Mutating a minibinder against an archaeal Roadblock/LAMTOR2 protein

The target is a Roadblock/LAMTOR2 domain-containing protein from a Candidatus Bathyarchaeota archaeon. Its site consists of a helical stretch, the loop that follows, and an adjoining β-strand.

Target sequence: MKQNAVTETQPLPDTPTIAVGEDNSVFTSLASTLTEIRKLKGVIGYILRSNTAAIVDLPQPETPEYAMLSAQVSDSSKGIAKQFNLTDVESVLVEGKTHKLLCISLGENKIGIFMEKTCAHAWIVKRILL

Starting binder, 88 residues: DEEEEEEEEEDERREFREREFYFYIREFPDDDKNFNAIRNLVKILKKTGDARVYFRFRRKKSKDGNEAEEVELIIDFTETTFIIIRRR

In silico complex, binder last:
Amino acid sequence: MKQNAVTETQPLPDTPTIAVGEDNSVFTSLASTLTEIRKLKGVIGYILRSNTAAIVDLPQPETPEYAMLSAQVSDSSKGIAKQFNLTDVESVLVEGKTHKLLCISLGENKIGIFMEKTCAHAWIVKRILL
Amino acid sequence: DEEEEEEEEEDERREFREREFYFYIREFPDDDKNFNAIRNLVKILKKTGDARVYFRFRRKKSKDGNEAEEVELIIDFTETTFIIIRRR
Repeated sequence: MKQNAVTETQPLPDTPTIAVGEDNSVFTSLASTLTEIRKLKGVIGYILRSNTAAIVDLPQPETPEYAMLSAQVSDSSKGIAKQFNLTDVESVLVEGKTHKLLCISLGENKIGIFMEKTCAHAWIVKRILL
Repeated sequence: DEEEEEEEEEDERREFREREFYFYIREFPDDDKNFNAIRNLVKILKKTGDARVYFRFRRKKSKDGNEAEEVELIIDFTETTFIIIRRR
């Protein structure tokens, strides 16, 4: 009985939180940018979602709380924009006692970045939107 | 009548850096569904102390020139809620 050597198959996926959908260049570029942002001091983690894909990089104990807060902020911002007859919301910063949540919308992509209060969120906004 | 309460607006502008084109609204309507969502968010955040929520809205894409309008909405959830609308 002869066992043939290798036929190279694609490596097994190791990243449990990454969902692969139809990529557009914007989602892929954002994921790359968020990987850089994740290295900044004070950044706790992030969520990137589109209609077809999601990447979640958050500490496990806090993931449900952060996801819930991010969703509530997104819902409130839509209502506020409508109430004041304003354009679409580009970003929302929720600044609490020890932590900040920065929510950014770019097309169909929704980004949530969780960080310590002292982190420089303005640089992050500039890096993502410009 | 609400559009003419200048003294309240002046007072609230002093509590914030009142340069530029800030407009302060001291109270949310109690029966507005959108403000109820914000009040619920504030209740969640109260366990961590004071909180501020800043909204940035997309600018109109003007070819160029000076027509583009930048609007920033700031809602401060400290002891007294203020709404500031800043225009360029």

The binder lays its second helix against the target's helical stretch and pairs its second strand with the target's E90 to E95. All structures and outcomes here come from a prediction model, and real binding may differ. Every mutation is in the binder, and each variant is compared with the reference, the best design so far.

The first variant, I25G, A37S and F55I, is predicted to boost binding. On the binder's strand, I55 keeps phenylalanine's contacts with the target's S77 and V92 and trades I80 for V89. On its helix, S37 rests against the target's S76, which alanine only grazed. Position 25 stays out of contact. A branched side chain may suit the space between helix and strand, though the credit cannot be divided. This becomes the reference.

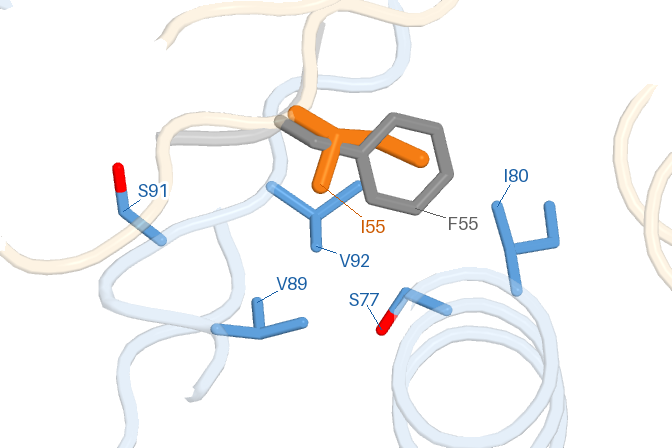
F55I with the target's S77, I80, V89 and V92, showing the old side chain in gray, the new in orange and target residues in blue. Each close-up shows one of several predicted models, with close polar atoms joined by dashes; the text counts only contacts that most of the models share.

With N34W, R52N and I55Y, the modelled interface deteriorates sharply. No reliable pose emerges, so the new contacts are unknown. Tyrosine may fit poorly where I55 met the target's V89 and V92, but the other mutations could also be responsible.

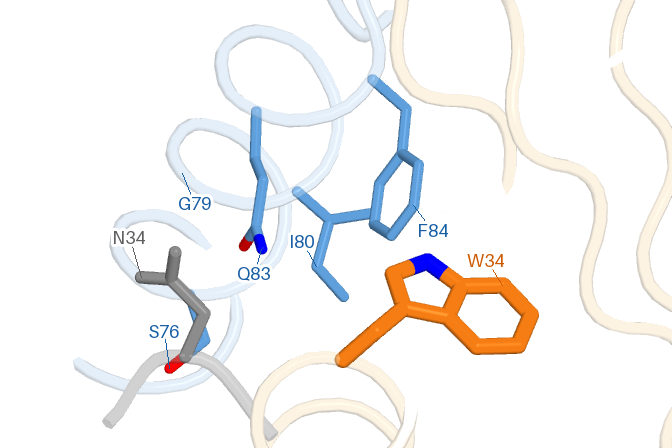
N34W laid onto the earlier pose, near the target's G79, I80 and Q83.

L41I, I55P and F57V are predicted to diminish binding greatly, again leaving no dependable pose. All three alter hydrophobic contacts, including those of L41 with the target's V73 and F57 with its A81, L86 and V89. Proline also lacks a backbone NH and probably distorts the pairing strand.

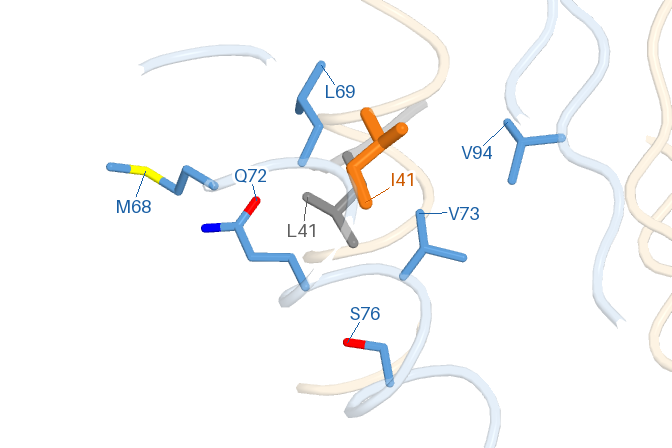
L41I beside the target's L69, Q72 and V73.

Combining F28I, N34K and T48N improves the modelled interface. N34 only brushed the target's Q83, whereas K34 lies against its F84, and the binder's K33 and S37 gain hydrogen bonds to Q83. Neither I28 nor N48 makes lasting contact. The gain may come from reseating the helix, and all three mutations carry forward.

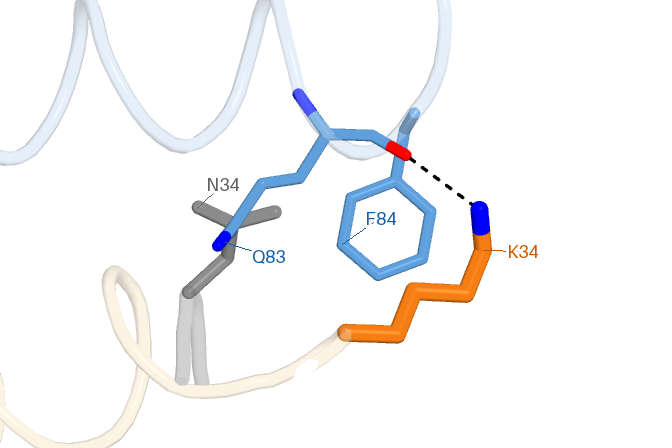
N34K near the target's Q83 and F84, with the old binder laid onto the new pose.

K33L, L41P and I75M are predicted to diminish binding. The pose shifts, and the binder's backbone hydrogen bonds from positions 33 and 37 to the target's Q83 disappear. P41 trades the target's S76 for L69, while M75 settles against its I80. A mid-helix proline is a plausible cause, though it is not tested alone.

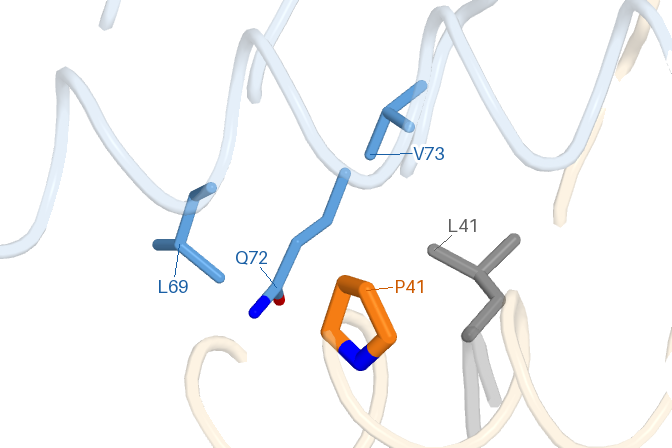
L41P with the target's L69, Q72 and V73, the old binder laid onto the new pose.

R58N alone leaves predicted binding essentially unchanged. Asparagine loses the hydrogen bond to the target's S105 but retains the backbone bonds to T87 and D88 and the contact with E90. Arginine's reach seems dispensable in this setting, and the reference stays.

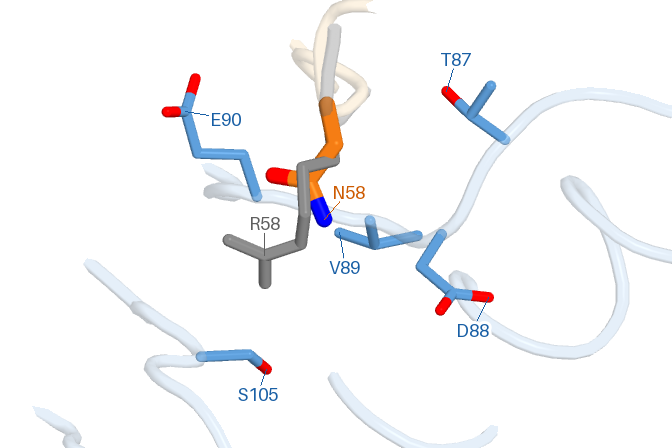
R58N beside the target's T87, D88, E90 and S105.

The modelled interface improves with I44P. Isoleucine touched the target's Q72, while proline meets its Y66, whose aromatic ring is a good partner for a proline ring. Further up the helix, the binder's F35 gains the target's I80 and I38 gains S76, although S37 loses G79 and I80. Near the helix's end, proline may help reposition the whole segment. P44 joins the reference.

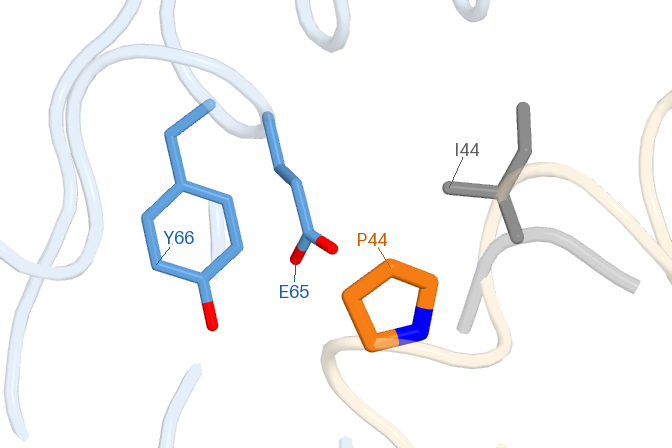
I44P near the target's E65 and Y66, with the old binder laid onto the new pose.

L41E, R56E and L73F are predicted to diminish binding severely, and the model cannot place the binder with confidence. Glutamate would put a charge where L41 lay against the target's L69, Q72 and V73, and another beside its acidic E90. F73 also enlarges a side chain that touched the target's F84. Any of these could hurt.

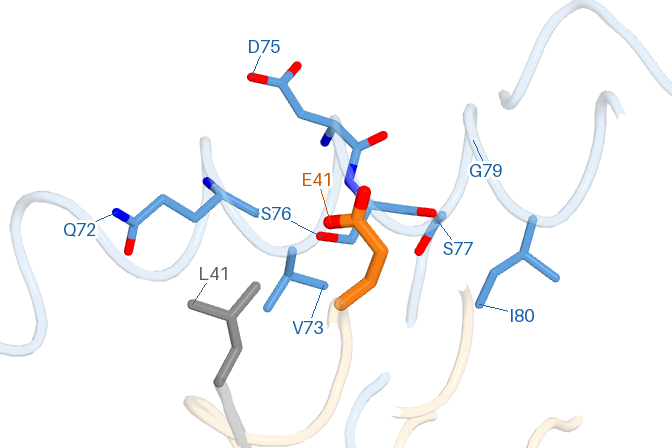
L41E laid onto the earlier pose, near the target's Q72, V73 and S76.

Under R52E, R56K and I84L, the modelled interface deteriorates. Strand pairing survives, but the pose moves and E52 brings negative charge close to the target's E95. The binder's L84 also loses isoleucine's contacts with the target's F84 and L86. Repulsion and lost packing are both reasonable explanations.

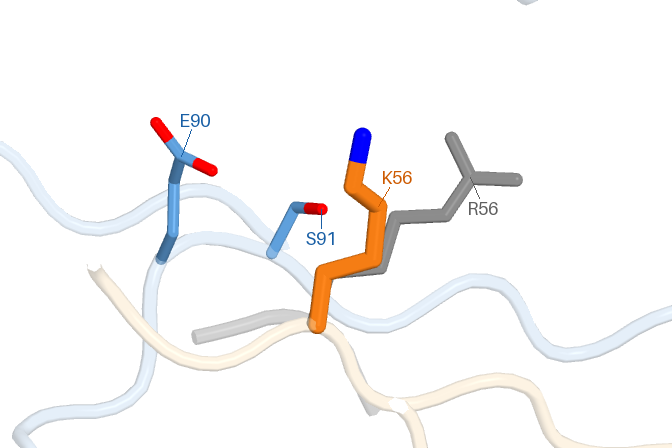
R56K next to the target's E90 and S91.

K34Y is predicted to boost binding. Lysine touched the target's G79 and Q83, while tyrosine spreads over S76, G79 and I80. Glycine has no side chain, so it likely leaves a flat patch that a ring can cover. The binder's L41, P44 and L45 also gain contacts with the target's M68, E62 and Y66, respectively, while a few others lapse. This is the new reference.

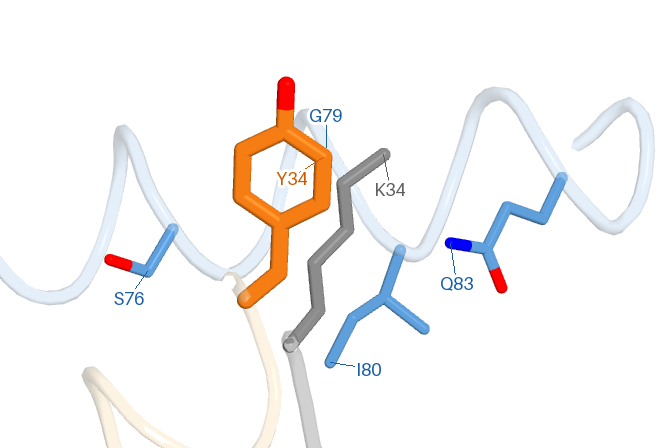
K34Y with the target's S76, G79, I80 and Q83.

Y34N, R58K and F82H make the modelled interface deteriorate markedly. N34 touches the same target residues as tyrosine, presumably covering less surface. K58 loses the salt bridge to the target's D88 and the backbone bond to T87, and H82 gives up phenylalanine's contact with the target's F84. The losses may add up.

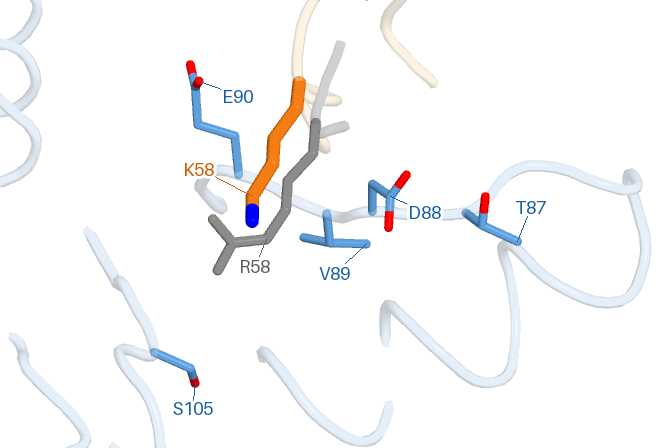
R58K beside the target's T87, D88 and E90.

P44V, R52K and R56N are predicted to diminish binding substantially. Valine keeps the target's E65 and gains L69 but loses E62 and Y66, and the binder's L45 also leaves Y66. K52 and N56 preserve the backbone pairing, so the visible damage lies mainly along the helix.

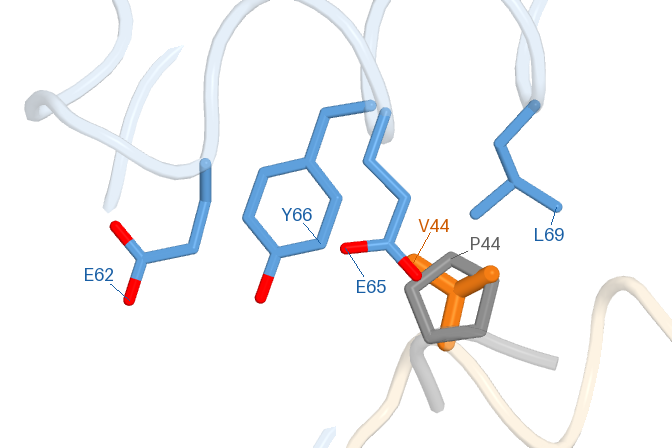
P44V with the target's E62, E65, Y66 and L69.

The modelled interface also deteriorates steeply with P29N, R52K and R56N. Position 29 has no lasting target contact either way, and the strand stays paired, yet the binder's P44 loses the target's E62 and E65. The repeated arginine replacements fall under suspicion, although their own contacts do not explain the drop.

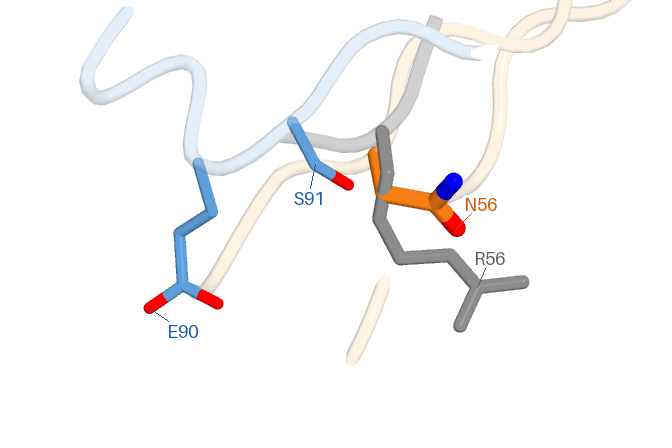
R56N next to the target's E90 and S91.

P44K, D50W and I84F are predicted to diminish binding. D50 only skimmed the target, whereas tryptophan reaches its L69, V94, H99 and neighbors. But the pose shifts: K44 leaves the target's E62, E65 and Y66 for Q72, and the binder's Y34 comes off S76 and G79. The binder's new F84 makes no lasting contact. The added packing apparently fails to repay these losses.

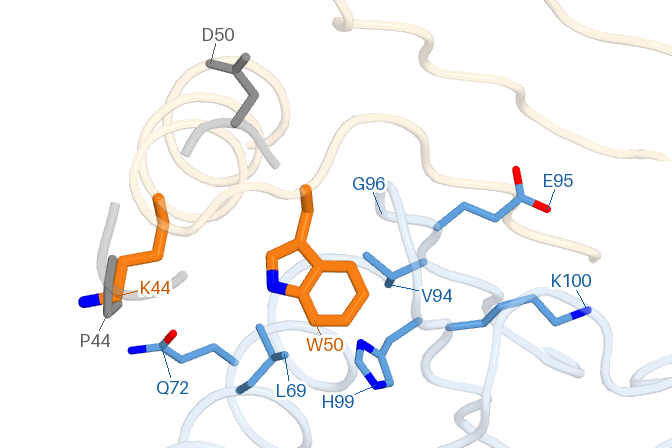
D50W and P44K near the target's L69, Q72, V94 and H99, with the old binder laid onto the new pose.

With D32S, L41T and R58N, predicted binding is greatly diminished. S32 loses the hydrogen bond to the target's Q83, the smaller, more polar T41 loses M68, and N58 loses the salt bridge to D88. R58N was neutral earlier, which points toward the other two, though that reference lacked this salt bridge.

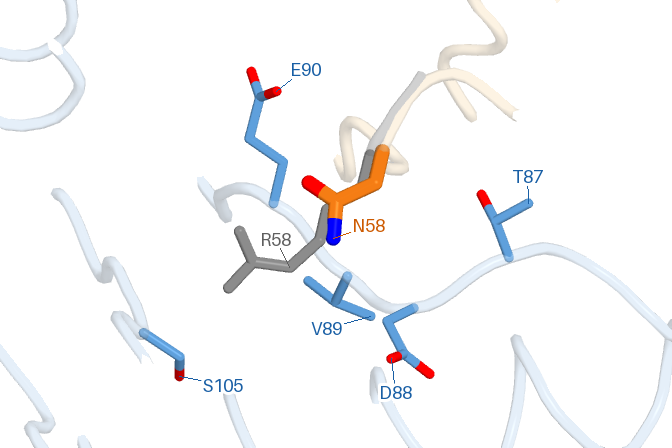
R58N with the target's T87, D88 and E90.

Y54T leaves the modelled interface about level. Threonine keeps the backbone pairing with the target's L93 but drops tyrosine's packing on L93 and E95 and its hydrogen bond to E95. The binder's R56 gains a salt bridge to the target's E90, which may compensate. The reference is retained.

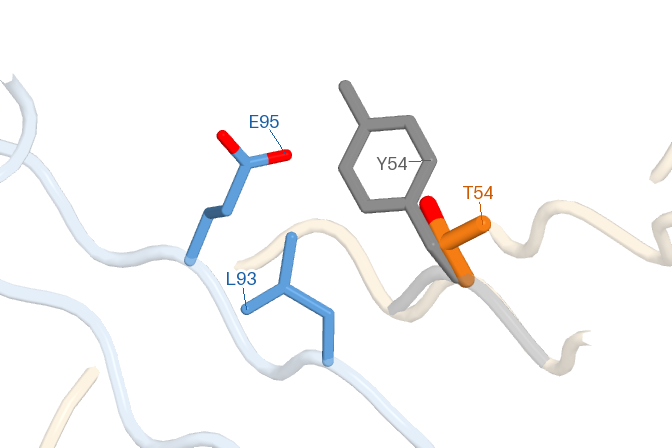
Y54T beside the target's L93 and E95.

The best design overall is the one completed by K34Y, with a confidently modelled interface and predicted binding far better than at the start. It carries I25G, F28I, N34Y, A37S, I44P, T48N and F55I.

Final sequence: DEEEEEEEEEDERREFREREFYFYGREIPDDDKYFNSIRNLVKPLKKNGDARVYIRFRRKKSKDGNEAEEVELIIDFTETTFIIIRRR

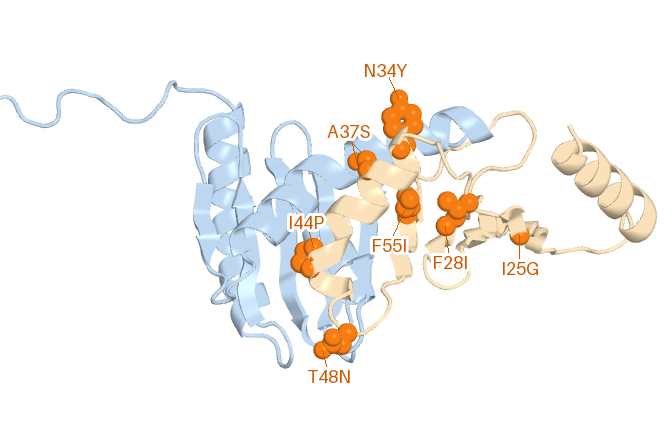
The final complex, with the target in pale blue, the binder in pale orange and side chains that differ from the start as orange spheres.

The predictions favor a binder that pairs a strand with the target's E90 to E95 and packs a helix alongside it. On that helix, the clearest preferences are tyrosine at 34 over the target's G79 and proline at 44 against its Y66, with leucine at 41 covering M68, L69 and V73. On the strand, the favored design uses hydrophobic I55 and F57 against the target's V89, V92 and L86, while the binder's F82 and I84 cover the target's F84. Position 54 accepts threonine, and 58 tolerates asparagine in at least one setting.

Warnings come from combined mutations and are less certain. The predictions favor keeping the binder's D32, R52 and R56, avoiding acidic side chains near the target's E90 and E95, and keeping proline out of the pairing strand and polar residues or proline out of position 41.